# Designing a minibinder against an MgtE intracellular domain protein

The target is the magnesium transporter MgtE intracellular domain-containing protein from Thioalkalivibrio.

Target sequence: MNQLYAGTGTPAHYSAHEAVTAAPILWRDERPDAAFEVVRRALRSGEAGTGRLRLMQLTGSVQADVMRQLPLEDAAHLARGLSNYALATICERLPASTARPILRSLPDFKRQGVEMILAHRRNL

Starting binder sequence: MSEEEKKKTYKKYIRLIEDAGDMPPSEAPSYFPFLVKVMKKEKVDPEEFKKLLKEIKKEEKKILR

Computed backbone of the complex, before any changes:
């Protein structure tokens, strides 16, 4: 059935409370826009550790979408605290135009480690 | 390869081996053979490197005692 609109051009039954109730998948933070805001808010609160924890609870495609949407400085901040394995997994799902600046922002030893993991995986 | 370039390259591979300690077990068996391939591409003798690694681990053990 088509939606009913009243007054604002949005569905009359559509509200923040009803959106939470009507979309149980959102409680897992799998929607990119919701997941992005959770991670961004943690970073802006100075809680980079919390931000990394929430990022790692997401599926790999959503993780990549969050990292792609973040400003470079924020993505780099998260990346510095991720394990080389976790970061390599995220970078595999990113365009080179996004991944390369993040990796360049890392200390040489961390960048070299992540790049070697990526090179190894490409040869599997 | 100059001795300075050789030392820098060996330090890189030592770090890469140390980092592999955190690698998932499913990837570890293929990782070290892959590193050997990469070393050969960079003209690093894997047997010479293996000997150097043993000497470095021996020295680290003395220092940490």

Every structure and every effect on binding described here is computed, not measured.

## Variant 1: P24S and F34V

With P24S in a binder loop and F34V in helix 2, the variant scores below the starting design. Serine loosens a backbone that proline restrains, and valine offers less nonpolar surface than phenylalanine. Neither design docks reliably in the model, so contacts cannot explain the difference. The start remains the best design so far.

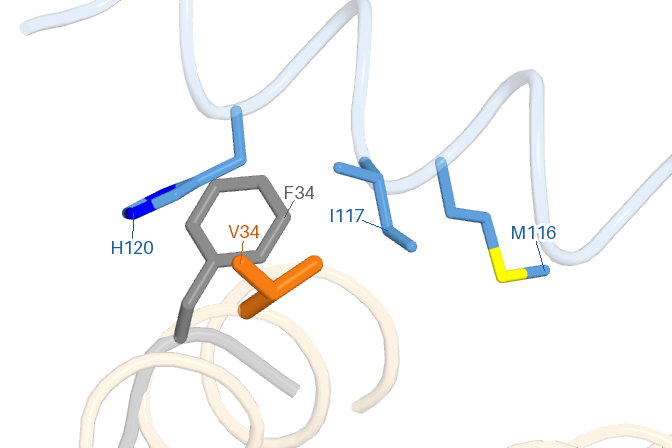
F34V near target Met116, Ile117 and His120, with the old binder laid onto the new pose, the old side chain gray, the new one orange and target residues blue. The close-ups each come from a single predicted structure, whose polar contacts are dashed; the text follows the consensus of the predictions, so the two can differ.

## Variant 2: F32L

F32L, in binder helix 2, ranks far higher than the start. The binder now has a definite placement on the target, yet Leu32 makes no consistent contact with it. The benefit is probably indirect: a smaller, more flexible hydrophobic side chain may fit better within the binder and help position the residues that do touch the target. F32L is carried forward.

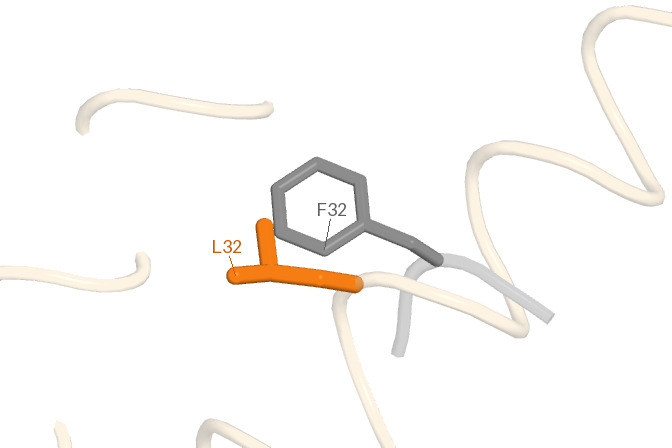
F32L, with no target residue near enough to be drawn.

## Variant 3: D22E and L35A

Combining D22E in helix 1 with L35A in helix 2 is predicted to destabilize the complex greatly. Beforehand, binder Asp22 rests against target Ser83, and binder Leu35 against target Met116. Afterwards the model finds no dependable binding position. Glutamate keeps the charge but reaches farther, while alanine removes most of a hydrophobic side chain. Either could be responsible, and both are discarded.

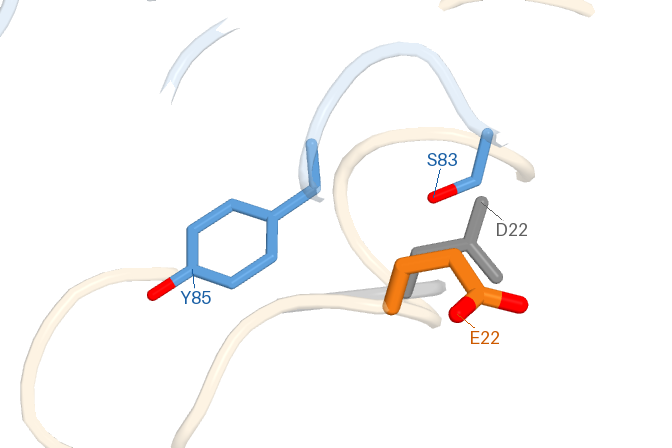
D22E beside target Ser83 and Tyr85.

## Variant 4: R15I

Changing helix 1 by R15I gives a variant that scores below the best design so far. Binder Arg15 lies against target Phe109, and isoleucine does too, so the contacts alone do not explain the decline. Arginine's long chain and flat, positively charged tip may suit an aromatic ring better than a short, branched side chain does. Arg15 stays.

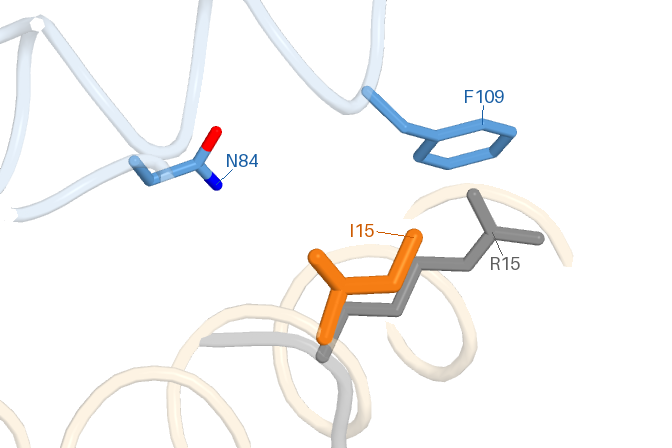
R15I with target Asn84 and Phe109.

## Variant 5: L16K

L16K, at the next position along helix 1, ranks far lower than the best design so far. Lysine still touches target Met116, as leucine does, but it brings a charge to a nonpolar contact, which is probably costly. Elsewhere, binder Glu27 loses its hydrogen bond to target Tyr85, suggesting that the disturbance spreads across the interface. The change is rejected.

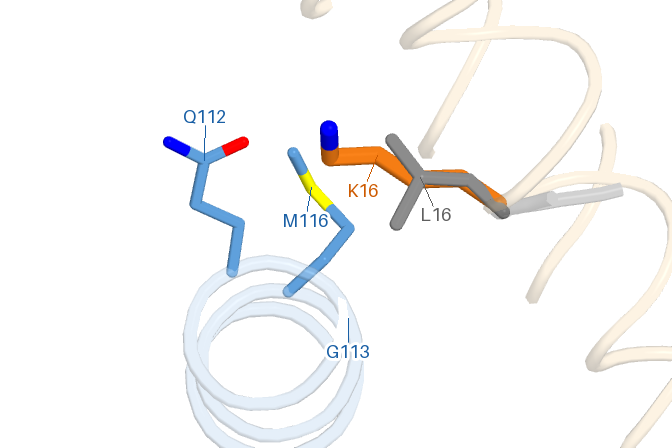
L16K facing target Gln112, Gly113 and Met116.

## Variant 6: P24A, E27M and L35P

The loop changes P24A and E27M, together with L35P in helix 2, score far below the best design so far. In that design, binder Pro24 and Glu27 both lean on target Tyr85. Glu27 also forms a hydrogen bond with that tyrosine and a salt bridge with target Arg121, while binder Leu35 meets Met116.

The variant has no reliable docking position. Methionine cannot replace the salt bridge, alanine frees the loop, and proline tends to break a helix. With several plausible causes, no single change can take the blame, and none is kept.

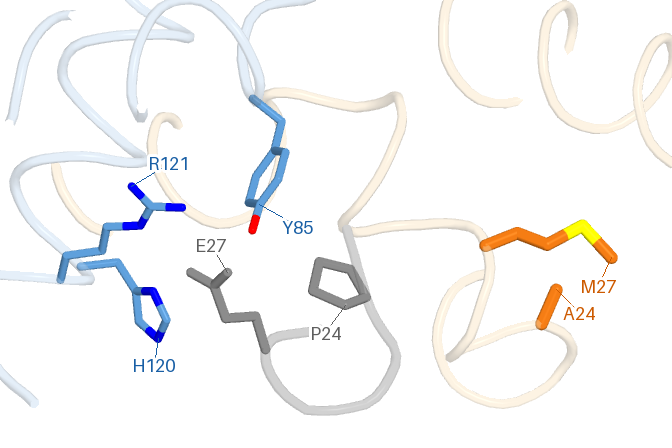
E27M and P24A near target Tyr85, His120 and Arg121, with the variant laid onto the earlier design's pose.

## Variant 7: L16F

With L16F in helix 1, the variant ranks about level with the best design so far. Binder Leu16 touches target Met116, whereas the phenylalanine ring also reaches Gln112 and Gly113. Glycine has no side chain, which probably leaves room for a ring against the target helix. The wider contact brings no clear predicted gain, so leucine is retained.

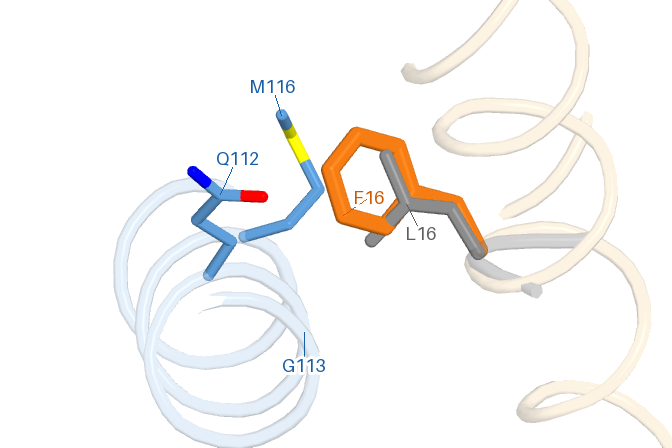
L16F against target Gln112, Gly113 and Met116.

## Variant 8: V38E and K43G

V38E in helix 2 and K43G in a loop are together predicted to stabilize the complex. Binder residue 38 contacts target Met116 as either valine or glutamate, and residue 43 has no lasting target contact in either form.

The contacts leave the gain unexplained. Glutamate may lay its carbon chain against the methionine while keeping its charge in water, and glycine may ease the turn after helix 2. Their contributions cannot be separated, and both join F32L in the best design so far.

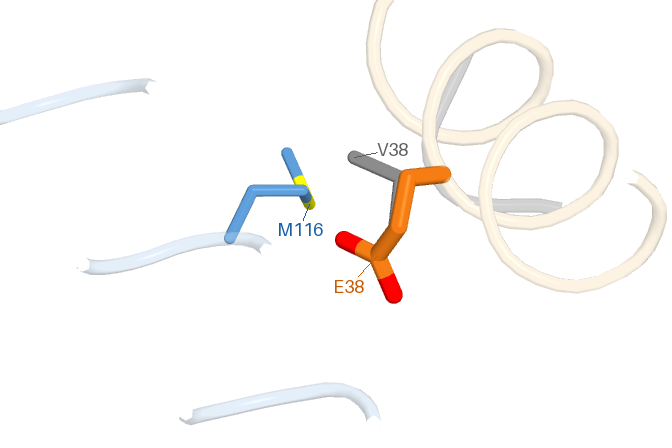
V38E next to target Met116.

## Variant 9: L16F, L35V and I56V

This variant combines L16F in helix 1, L35V in helix 2 and I56V in helix 3, and it scores above the best design so far. Binder Phe16 again extends the leucine's contact from target Met116 to Gln112 and Gly113. Val35 only grazes Met116, where Leu35 sits firmly against it. Residue 56 stays out of the interface.

L16F alone made little difference on the earlier background, so the gain cannot simply be assigned to it. A larger residue at 16 and a smaller one at 35 may share the space around Met116 better. All three changes are carried forward.

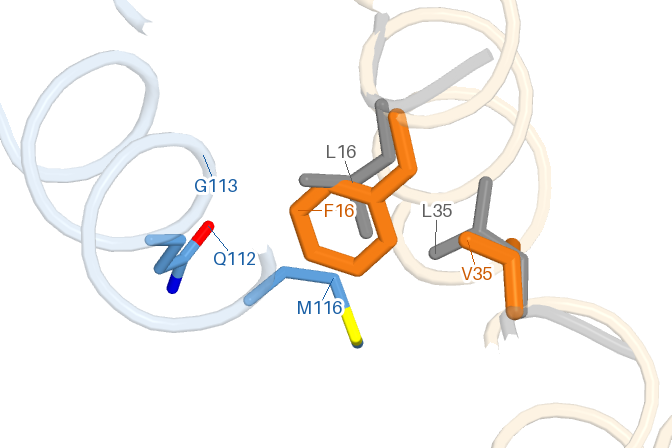
L16F and L35V around target Gln112, Gly113 and Met116, with the old binder laid onto the new pose.

## Variant 10: G21V, D22P and I63D

G21V and D22P at the end of helix 1, with I63D near the binder's C terminus, rank far lower than the best design so far. Binder Asp22's contact with target Ser83 gives way to a faint one between Pro22 and Tyr85. Residues 21 and 63 have no regular target partner before or after.

The neighbors suffer too: binder Asp19 loses its hydrogen bond and packing with target Asn84, and binder Met23 leaves Ile117. Replacing flexible Gly21 with valine, right beside a new proline, may distort the end of the helix. The changes are dropped.

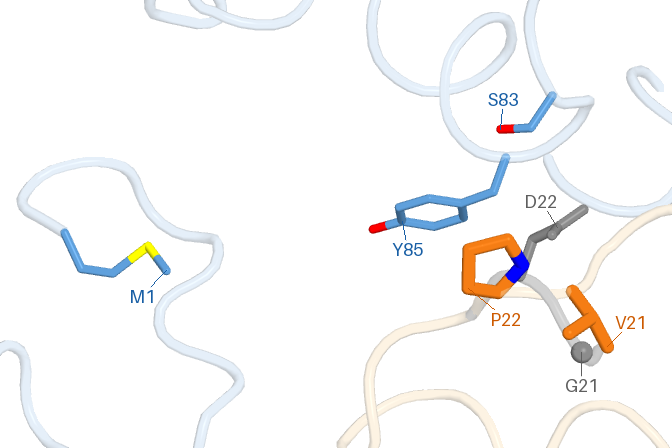
D22P and G21V with target Met1, Ser83 and Tyr85.

## Variant 11: F16Y, P24A and F34W

Making F16Y in helix 1, P24A in the loop and F34W in helix 2 leaves the ranking essentially unchanged. Binder Tyr16 keeps the phenylalanine's contacts with target Gln112, Gly113 and Met116. Trp34 keeps Phe34's contacts with target Met116, Ala119 and His120, but not with Asn123. Ala24 only brushes target Tyr85, on which Pro24 rests, and binder Glu27 slips off His120.

Other aromatic rings thus appear acceptable at 16 and 34, at least in this combination. The best design so far stands.

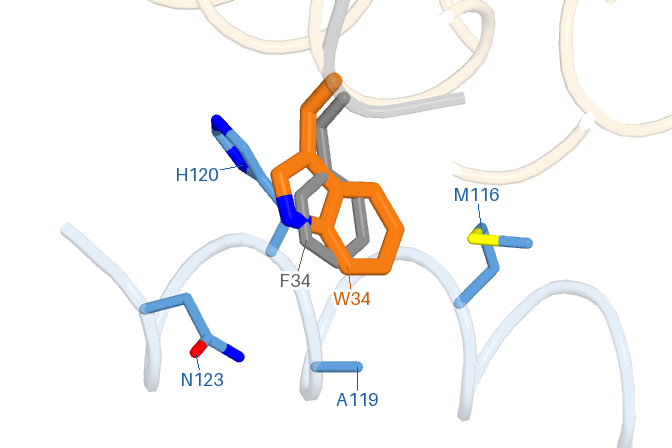
F34W alongside target Met116, Ala119, His120 and Asn123.

## Variant 12: K54A and I63D

K54A in helix 3, paired with I63D in the tail, scores on a par with the best design so far. Neither binder position engages the target before or after, which probably explains why altering their charges matters so little. This also makes I63D an unlikely sole cause of the decline in variant 10. Neither change is adopted.

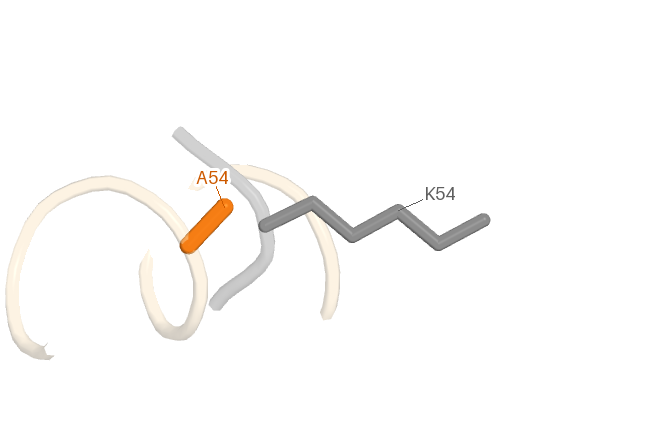
K54A, with no target residue within drawing range.

## Variant 13: E18A, P29K and L53K

E18A, P29K and L53K, in helices 1, 2 and 3 respectively, are predicted to leave the complex about as stable as before. None of these binder positions holds a persistent target contact with either side chain. Binder Glu27 stops packing against target His120, as in variant 11, again without a clear penalty, so that particular contact seems dispensable. These changes are not kept.

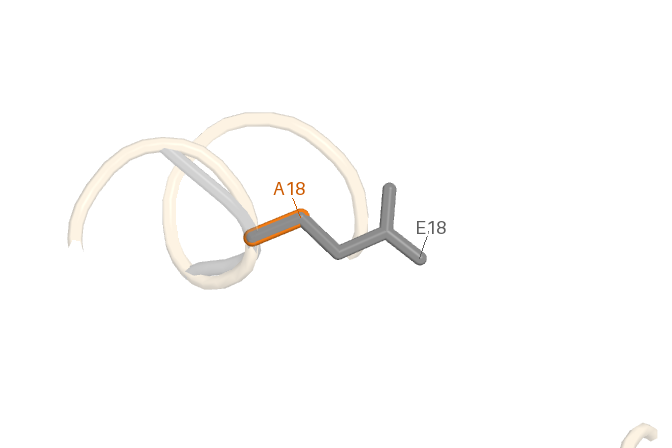
E18A, with no target residue close enough to appear.

## Variant 14: K11Q

K11Q in helix 1 ranks alongside the best design so far. Neither lysine nor glutamine at this binder position makes sustained contact with the target. Both are long, polar and comfortable in a helix, and the positive charge appears to contribute little. Lys11 remains.

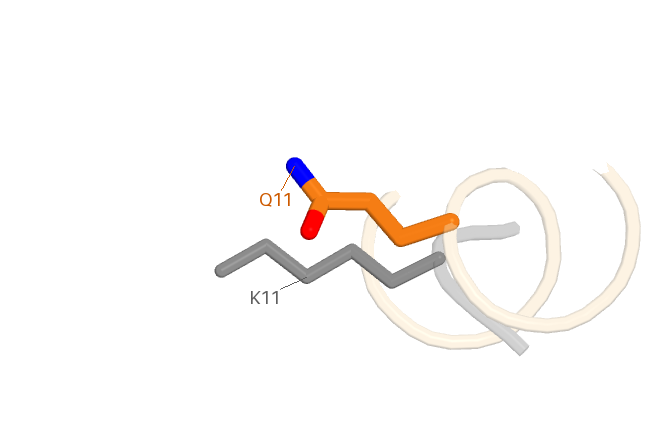
K11Q, with no target residue nearby to show.

## Variant 15: D22P and P29K

With D22P in helix 1 and P29K in helix 2, the variant scores about the same as the best design so far, although the binder shifts on the target. Pro22 trades the aspartate's contact with target Ser83 for a glancing one with Tyr85, and residue 29 remains outside the interface.

As in variant 10, binder Asp19 loses its original contacts with target Asn84, and binder Met23 leaves Ile117. Here, however, new interactions appear to compensate. Asp19 and Asn84 form a hydrogen bond between their backbones, binder Ala20 makes a backbone hydrogen bond to target Ser83, and binder Tyr13 meets Met116.

Pro22 can therefore be accommodated, which points to G21V, or the combination of changes, as the problem in variant 10. Neither change is carried forward.

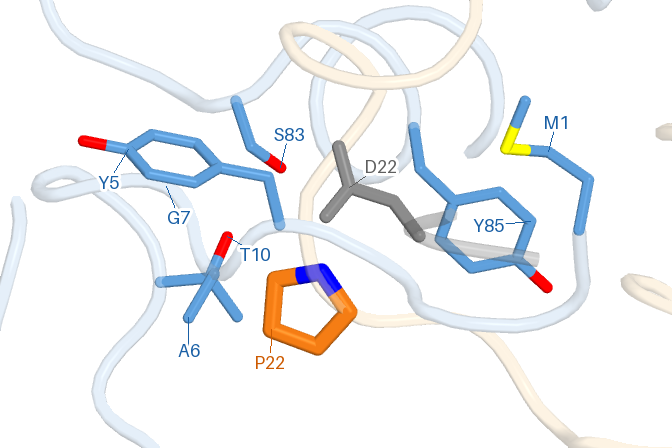
D22P with target Ser83 and Tyr85 and the N-terminal residues Met1, Tyr5, Ala6, Gly7 and Thr10.

## Variant 16: F16G

F16G in helix 1 is predicted to destabilize the complex severely. Binder Phe16 covers target Gln112, Gly113 and Met116, and glycine holds on to none of them. Binder Tyr13 gains a contact with Met116, but Asp22 leaves target Ser83, Glu27 leaves His120, and Tyr31 loses its backbone hydrogen bond to His120.

Glycine probably both leaves a gap and weakens the helix. Taken with the leucine, lysine and tyrosine variants, this suggests that position 16 needs a bulky, uncharged side chain. Phe16 is kept.

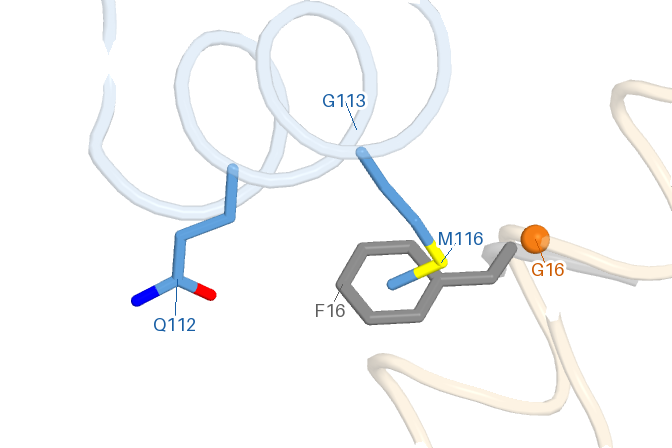
F16G opposite target Gln112, Gly113 and Met116.

## Variant 17: Y31N

Y31N, in helix 2, scores far below the best design so far. Binder Tyr31 nestles against target Met116, Ile117 and His120 and makes a backbone hydrogen bond to His120. With asparagine, the model no longer places the binder with confidence. A small polar amide probably cannot fill the largely nonpolar space that the ring occupies. As the only change here, it marks Tyr31 as a likely anchor, and the tyrosine stays.

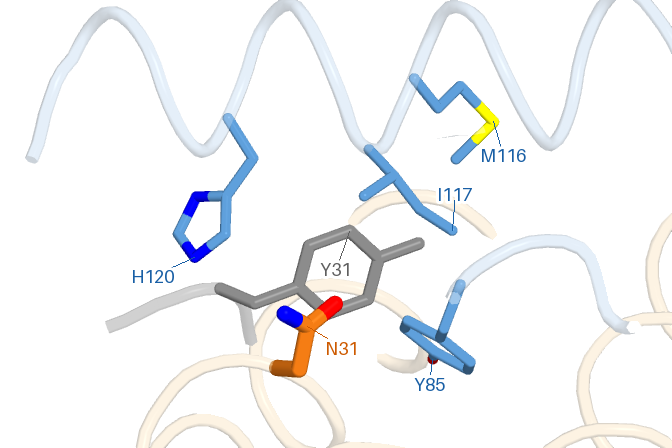
Y31N among target Tyr85, Met116, Ile117 and His120.

## The best design overall

Variant 9 is the best design, carrying L16F, F32L, L35V, V38E, K43G and I56V. It ranks far higher than the start and has a confidently predicted interface.

Final binder sequence: MSEEEKKKTYKKYIRFIEDAGDMPPSEAPSYLPFVVKEMKKEGVDPEEFKKLLKEVKKEEKKILR

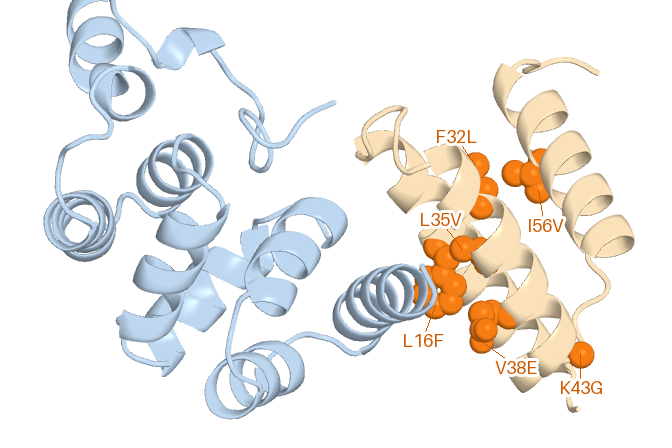
The whole final complex, with the target pale blue, the binder pale orange and the side chains that differ from the start as orange spheres.

## What this target wants from a binder

The predictions favor bulky, uncharged side chains around the target helix bearing Met116, Ile117 and His120. Binder Tyr31 is a key anchor there. Position 16 accepts leucine, phenylalanine or tyrosine, and position 34 accepts phenylalanine or tryptophan. Binder Ser30 adds hydrogen bonds to His120 and Glu38 also touches Met116, while arginine is preferred to isoleucine at position 15, against target Phe109.

The other side of the modelled interface is more polar. Binder Asp19 hydrogen bonds to target Asn84, and Asp22 meets Ser83. Binder Met23, Pro24 and Glu27 gather around target Tyr85, with Glu27 forming a salt bridge to Arg121. Apart from Asp22 and Pro24, which can be replaced in some combinations, these residues look worth keeping, although none was changed alone.

Away from the interface, the predictions favor leucine over phenylalanine at binder position 32 and tolerate the changes tried at 11, 18, 29, 53, 54 and 63. They argue against lysine or glycine at 16 and asparagine at 31. Valine at 21, methionine at 27, and alanine or proline at 35 also call for caution, though each appeared only alongside other changes.